# Side-chain changes in a nanobody directed at D,D-heptose 1,7-bisphosphate phosphatase

The binder covers a patch of helix, strand and loop on D,D-heptose 1,7-bisphosphate phosphatase from a Patescibacteria bacterium. On this surface, tyrosines and aliphatic side chains lie among glutamates and lysines.

Target sequence: MKYLLLDRDGTINIEKEYLSNPDQLEFCTGAVDGLKKLSDAGYIFFIVTNQSGIGHGIFTREDFNKCMNRLYEMLDKEGIKIESAEFCPHHRGQQCNCRKPMIGMWESLKQKYPELEPKECVMVGDKDTDVILGKNIGCTTFRILSKKWPNEERGDYLVEGLNEVADILLNL

The binder is a nanobody (VHH) of 116 residues, numbered sequentially rather than by an antibody scheme.

Starting sequence: EVQLVESGGGLVQAGGSLGLSCSASGLIFDKQTFGWYRQAPGKQREFVARIFFTLRTAYADTVKGRFTISRDNAKNTVYLQMNSLKPEDTAVYYCSSLDIFNGEYWGQGTLVTVSS

Modelled complex:
């Protein structure tokens, strides 16, 4: 295992539905600890995130960029780098290939990083669609248990946070 | 302004070796991931090698075992050592850097010609 595909909201930062104010960003419990351990072990991180608030007109692409920049700044202070990020801006009712669990964001990453192979990747998220995305790609899946979203897709591993993802990957 | 400048290209016989360099400026070198790509005439640019900021490396299957990517953070330079060269390795070789804020950066390229 070499690569993590990470959901953003509810996985790295606390879910705040249509988050558009950078000052509201807060790390999930165990996120920094888990990402530090994985980074120290040489893992490379990619974000894949659905951001339908853009397509619904709830916030702008610029609002999203400001939140991402703040998240990168917060992670940098902890010694953590995101290598690249993909997002789907589309309205929930709009047909597209990029909204999870469709694989369009994975295909975009693979164009940038042709070396990515599913067997070397791990998908981590707190939604059923994250697990289904990982299955569609053919990579190992970690489901973060959600208090908000259905937990029907349990993945290869069911965990409570990124610290447990790190414990499993580094003890295997 | 980010600048990537390749050097070291030239003519080499099949079975020979050649070292390429990529000098980088206008970025925080230690925090960046760098790659080598190549483009043969009439073909699309293809991935050759990558070195991540963590020093983890990756290679295209066509070059594994023959090419080695490395970096020297003190000199802000990325290297590609190419051994056991084949005529199909003939291409313009490009250095790249991916910055999550500003996108992709490319050098001008350096021509490598491998004669049979």
């Amino acid at each position: 295992m070499k690569y993590l595909l990470l959901d953003r909201d509810g996985t790295i930062n606390i879910e705040k539905e249509y988050l558009s104010n950078p000052d509201q960003l807060e790390f999930c419990t165990g996120a920094v600890d888990g990402l530090k351990k994985l980074s120290d072990a040489g893992y490379i991180f990619f974000i894949v995130t659905n951001q339908s608030g853009i397509g619904h007109g709830i916030f702008t692409r610029e609002d999203f960029n400001k939140c991402m920049n703040r998240l990168y700044e917060m992670l940098d202070k902890e010694g953590i780098k995101i290598e690249s990020a993909e997002f789907c801006p589309h309205h929930r009712g709009q047909q597209c290939n990029c909204r999870k669990p469709m694989i369009g964001m994975w295909e975009s990453l693979k164009q940038k990083y042709p070396e990515l192979e599913p067997k070397e990747c791990v998908m981590v998220g707190d939604k059923d669609t994250d697990v289904i995305l990982g299955k569609n790609i053919g990579c190992t899946t970690f489901r973060i248990l959600s208090k908000k979203w259905p937990n029907e897709e349990r993945g290869d591993y069911l965990v409570e946070g990124l610290n447990e993802v790190a414990d499993i990957l580094l003890n295997l | 302004e980010v600048q990537l400048v390749e050097s070291g290209g030239g003519l080499v016989q099949a079975g020979g070796s050649l070292g390429l360099s990529c000098s980088a400026s206008g970025l925080i070198f230690d925090k960046q991931t760098f790659g080598w790509y190549r483009q043969a005439p009439g073909k699309q640019r293809e991935f050759v090698a990558r070195i991540f900021f963590t020093l983890r490396t990756a290679y295209a299957d066509t070059v594994k075992g023959r090419f080695t990517i490395s970096r020297d953070n003190a000199k802000n330079t990325v290297y590609l050592q190419m051994n056991s060269l084949k005529p199909e390795d003939t291409a313009v070789y490009y250095c790249s850097s991916l910055d999550i804020f500003n996108g992709e950066y490319w050098g001008q390229g350096t021509l490598v010609t491998v004669s049979s």

All structures and binding outcomes here are computed predictions, not measurements. Each trial is made from, and compared with, the baseline, meaning the best design so far.

## 1. Thr33Gln, Arg50Leu and Arg56Phe

Computed for Thr33Gln, Arg50Leu and Arg56Phe together: much weaker binding to the target. In the baseline, Thr33 of CDR1 hydrogen-bonds to target Glu83. In CDR2, Arg50 forms a salt bridge with target Glu115 and a hydrogen bond to the backbone of target Lys112, while Arg56 bonds to the target's Gly42 backbone, close to the like charge of its Lys2.

The variant cannot be placed reliably on the target. Losing polar contacts may outweigh any relief of charge repulsion, but no single change can be blamed. The baseline stands.

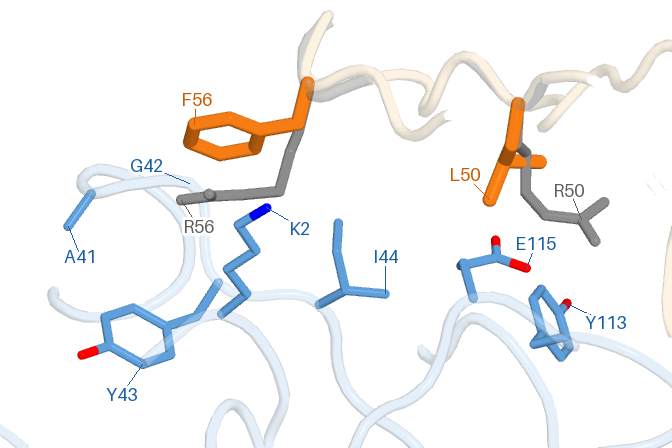
Arg56Phe and Arg50Leu, overlaid on the earlier design's pose, with old side chains in gray, new ones in orange, and target residues including Lys2, Gly42 and Glu115 in blue. Dashes in these pictures mark polar contacts in a single prediction; the text follows the consensus of the predictions, so the two can differ.

## 2. Thr33Asn, Leu98Thr and Ile100Leu

Predicted affinity following Thr33Asn, Leu98Thr and Ile100Leu turns out much lower. Asn33 still hydrogen-bonds to target Glu83 and also reaches target Tyr113. In CDR3, Thr98 trades leucine's packing against that tyrosine for a hydrogen bond, and Leu100 pairs its backbone with that of target Ala85.

The binder shifts, however, and its Lys31 loses a salt bridge to target Asp76, while its Phe52 leaves target Tyr3. New hydrogen bonds must displace water and may not repay these losses. None of the changes is kept.

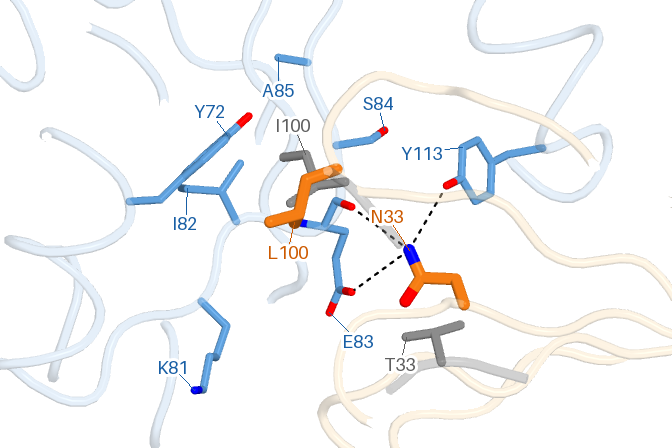
Ile100Leu and Thr33Asn with target Tyr72, Glu83, Ala85 and Tyr113.

## 3. Phe52Met

Phe52Met in the binder is expected to lower affinity for the target sharply. The CDR2 phenylalanine rests against target Tyr3, Ile44, Glu83 and Tyr113, whereas the methionine variant has no dependable bound arrangement. A thin, flexible chain probably cannot replace a broad ring among these residues. Phe52 stays.

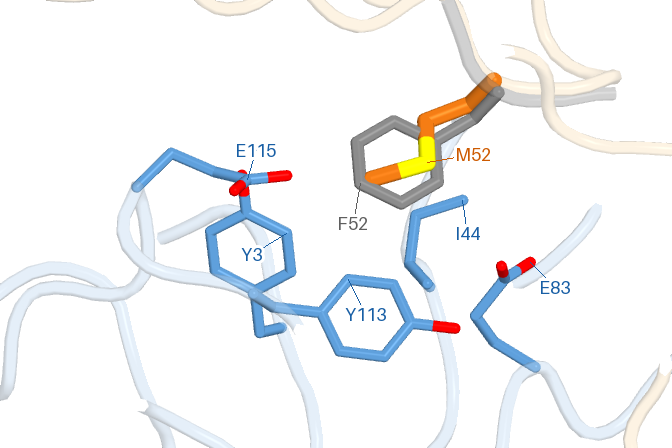
Phe52Met among target Tyr3, Ile44, Glu83 and Tyr113.

## 4. Arg50Val

The computed result for Arg50Val is far weaker binding. Short, uncharged valine can supply neither the salt bridge to target Glu115 nor the hydrogen bond to the target's Lys112 backbone, and the binder's position becomes uncertain. Replacing this arginine alone is thus enough to unsettle the modelled complex, and the change is dropped.

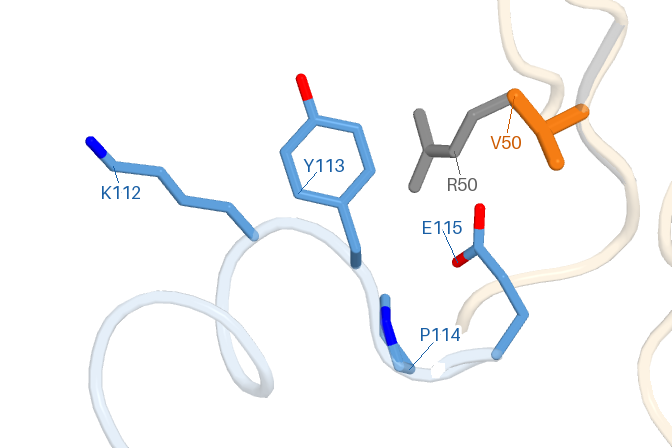
Arg50Val, overlaid on the earlier design's pose, beside target Lys112, Tyr113, Pro114 and Glu115.

## 5. Thr33Ile

Modelled affinity following Thr33Ile turns out far lower. Isoleucine keeps threonine's branched shape but is larger and lacks the hydroxyl that can bond to target Glu83. No convincing complex emerges, which suggests that a small polar group suits this place beside the carboxylate. Thr33 is retained.

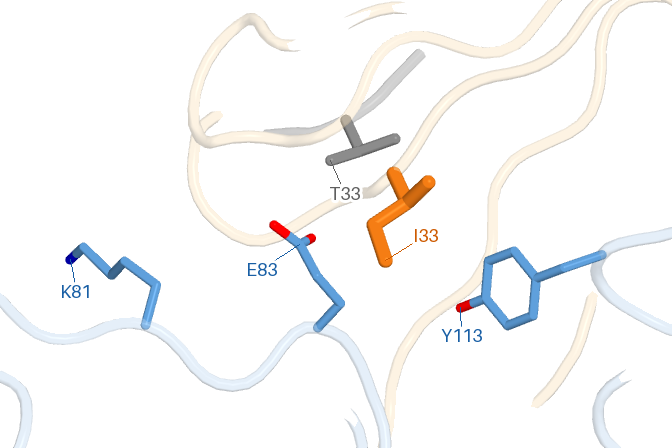
Thr33Ile with target Lys81, Glu83 and Tyr113.

## 6. Leu98Ile

Leu98Ile in the binder is expected to raise affinity for the target. Both isomers lie against target Tyr113, so their contacts do not explain the gain. Branching nearer the backbone may steady CDR3 while preserving a nonpolar face for the tyrosine, a combination that threonine in trial 2 does not offer. Ile98 enters the baseline.

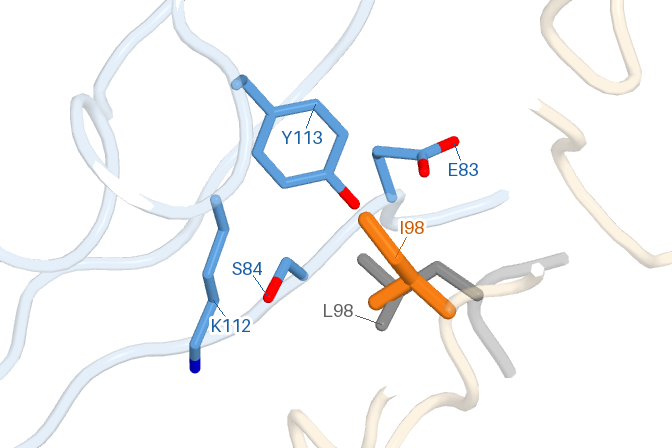
Leu98Ile with target Glu83, Ser84, Lys112 and Tyr113.

## 7. Arg50Phe

Computed for Arg50Phe: much weaker binding to the target. The ring has bulk, but no charge for target Glu115 and no donor for the target's Lys112 backbone. As with valine, the binder finds no well-defined placement, so size alone seems insufficient here. The baseline is unchanged.

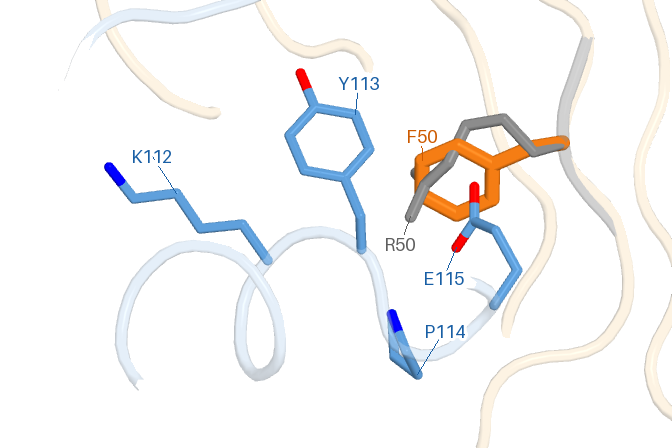
Arg50Phe, overlaid on the earlier design's pose, near target Lys112, Tyr113 and Glu115.

## 8. Asn102Asp

Predicted affinity following Asn102Asp turns out essentially unchanged. In the current baseline, this CDR3 asparagine hydrogen-bonds to the target's Ser84 and Ala85 backbone and touches its Lys112. Aspartate makes no persistent contact, which implies that the asparagine's interactions contribute little overall. The change is not carried forward.

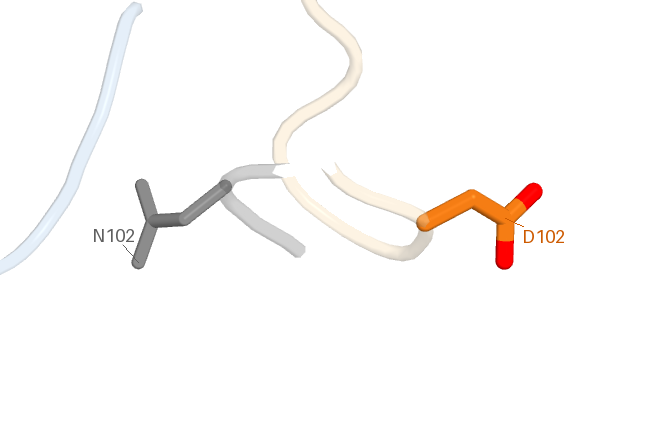
Asn102Asp, with the old binder overlaid on the new pose and no target residue near enough to draw.

## 9. Arg50Lys

Arg50Lys in the binder is expected to lower affinity greatly. Lysine preserves both the salt bridge to target Glu115 and the bond to the target's Lys112 backbone, and binder Ile98 gains contact with that same Lys112. The contacts therefore do not account for the loss.

Taken with the leucine, valine and phenylalanine variants, the result suggests a need for arginine's reach and flat guanidinium group, beyond positive charge alone. Arg50 stays.

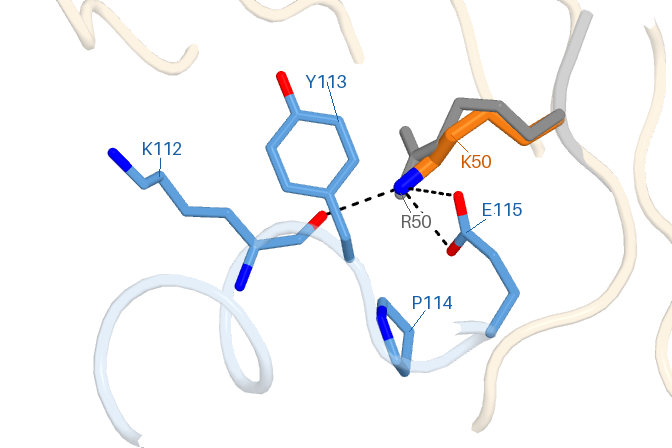
Arg50Lys beside target Lys112, Tyr113, Pro114 and Glu115.

## 10. Phe52Tyr

The computed result for Phe52Tyr is tighter binding. The ring keeps its place against target Tyr3, Ile44, Glu83 and Tyr113, and the residue now also hydrogen-bonds to target Glu115. The likely benefit is that the hydroxyl finds a polar partner with no sacrifice of aromatic packing. Tyr52 joins the baseline.

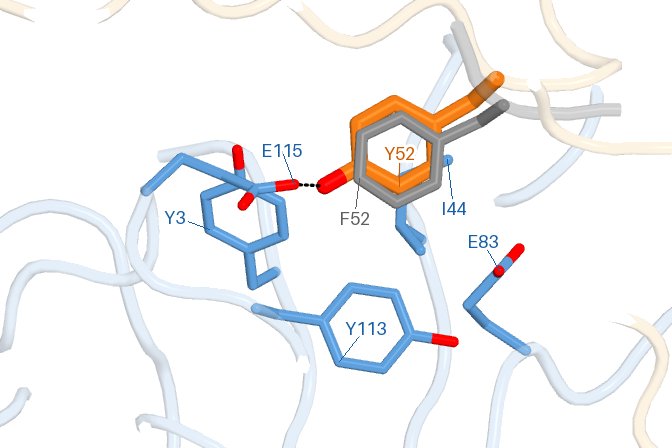
Phe52Tyr among target Tyr3, Ile44, Glu83, Tyr113 and Glu115.

## 11. Ala58Phe

Modelled affinity following Ala58Phe turns out much lower. Either side chain at this CDR2 position touches target Glu115, but the surroundings rearrange. Binder Tyr52 loses contact with target Tyr3, binder Thr54 with target Ile44, and binder Lys31 gives up its backbone hydrogen bond to target Lys81.

The large ring plausibly pushes CDR2 out of its seat, and new packing by binder Phe53 and Phe101 does not compensate. Ala58 is retained.

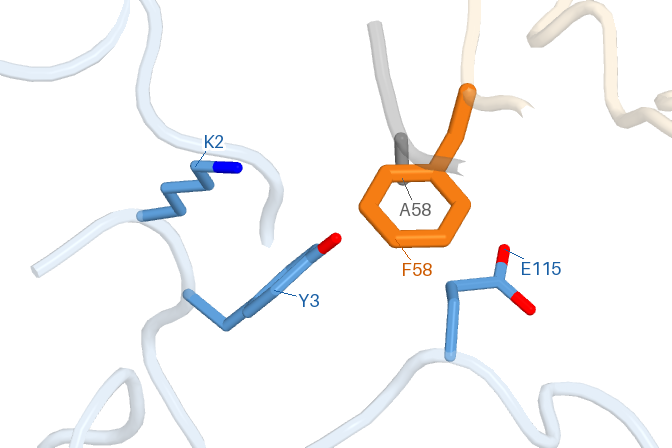
Ala58Phe with target Lys2, Tyr3 and Glu115.

## 12. Ile100Leu

Ile100Leu in the binder is expected to leave affinity roughly intact. Isoleucine lies against target Tyr72, Ile82 and Ser84, whereas leucine keeps only the tyrosine. That nonpolar contact may be the one that matters most at this position. The baseline keeps Ile100.

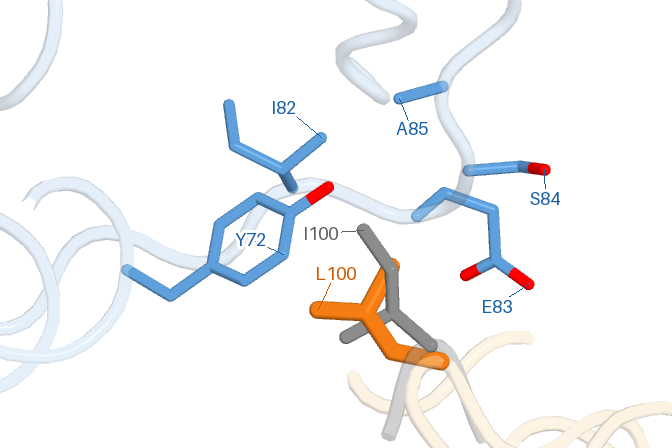
Ile100Leu with target Tyr72, Ile82 and Ser84.

## 13. Phe53Ile, Ile100Leu and Asn102Ser

Computed for Phe53Ile, Ile100Leu and Asn102Ser together: tighter binding to the target. In CDR2, Ile53 keeps phenylalanine's contact with target Lys81 and adds packing and a backbone hydrogen bond to target Glu83. Leu100 bonds through its backbone to the target's Tyr72 and Ala85 backbone. Asn102 has no lasting contact in this baseline, but Ser102 hydrogen-bonds to target Ala85, Glu86 and Lys112.

Elsewhere, binder Tyr52 gains a hydrogen bond to target Tyr3, while binder Lys31 loses its bond to target Lys81. Smaller side chains at 53 and 102 may let the loops settle closer, although the trial does not separate the contributions. All three changes enter the baseline.

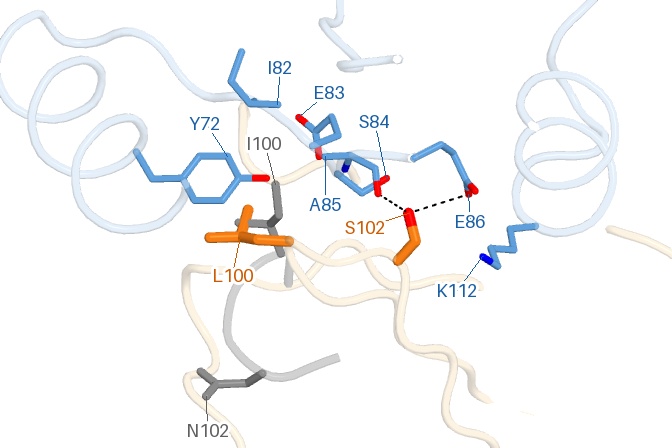
Ile100Leu and Asn102Ser with target Tyr72, Ala85, Glu86 and Lys112.

## 14. Thr54Asn

Predicted affinity following Thr54Asn turns out about the same. Both residues touch target Lys81 and bond through their backbone to target Glu83. Asparagine gives up packing against target Ile44 and gains a hydrogen bond to the target's Tyr43 backbone, apparently an even exchange. Thr54 stays.

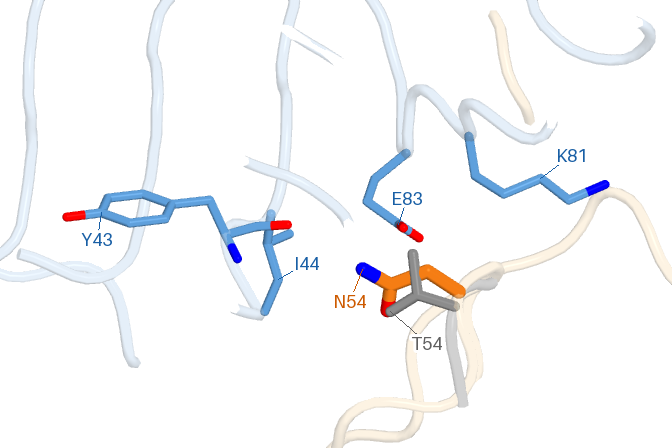
Thr54Asn with target Tyr43, Ile44, Lys81 and Glu83.

## 15. Tyr52Met

Tyr52Met in the binder is expected to lower affinity steeply. Methionine still reaches target Ile44, Glu83 and Tyr113, but loses the packing and hydrogen bonds with target Tyr3 and Glu115. Binder Thr54 also parts from target Ile44. Since methionine fares poorly against phenylalanine too, the ring itself probably matters as well as the hydroxyl. Tyr52 is retained.

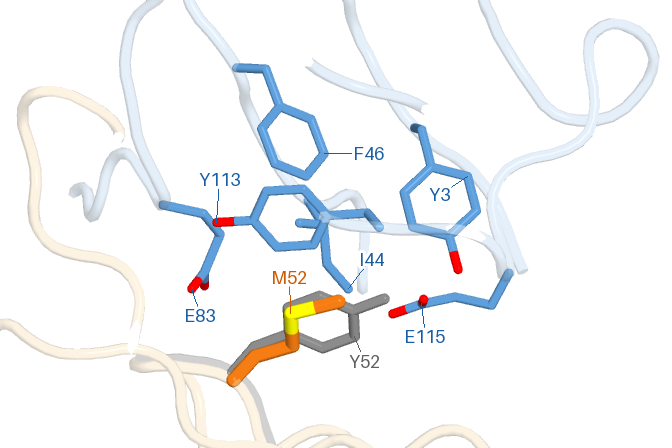
Tyr52Met among target Tyr3, Ile44, Glu83, Tyr113 and Glu115.

## The resulting design and the target's preferences

The best design is that of trial 13, carrying Phe52Tyr, Phe53Ile, Leu98Ile, Ile100Leu and Asn102Ser. It is predicted to bind far more tightly than the starting design, and its interface is modelled with confidence.

Final sequence: EVQLVESGGGLVQAGGSLGLSCSASGLIFDKQTFGWYRQAPGKQREFVARIYITLRTAYADTVKGRFTISRDNAKNTVYLQMNSLKPEDTAVYYCSSIDLFSGEYWGQGTLVTVSS

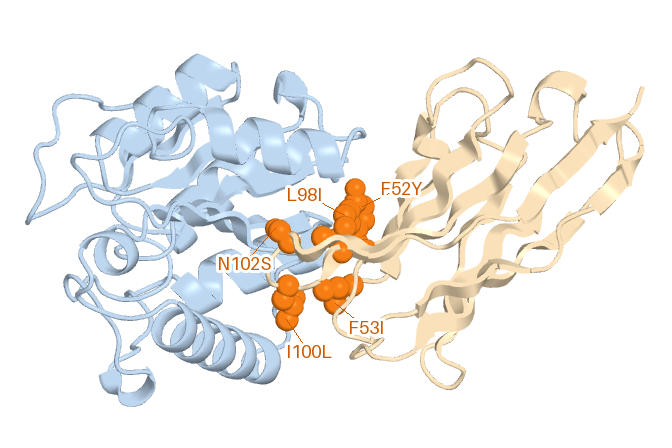
The whole final complex, with the target in pale blue, the binder in pale orange and side chains that differ from the start as orange spheres.

The predictions favor a binder that holds the target's Lys112 to Glu115 segment with arginine at position 50 and tyrosine at 52, whose ring also meets target Tyr3 and Ile44. Framework Tyr37 and Phe47 cover target Pro114, though neither is varied. Threonine at 33 suits target Glu83, and isoleucine at 98 suits target Tyr113.

Along target Lys81 to Glu86, the favored combination is Ile53, Leu100 and Ser102, with hydrogen bonds that largely involve backbone atoms. Binder Leu100 and Phe101 also present nonpolar surface to target Tyr72. Position 100 tolerates isoleucine or leucine, and position 54 threonine or asparagine.

The predictions disfavor replacing Arg50, even with lysine, removing the ring at 52, putting a larger nonpolar residue at 33, or exchanging the small alanine at 58 for a bulky ring. Added hydrogen bonds appear most useful when the packing around binder position 52 is preserved.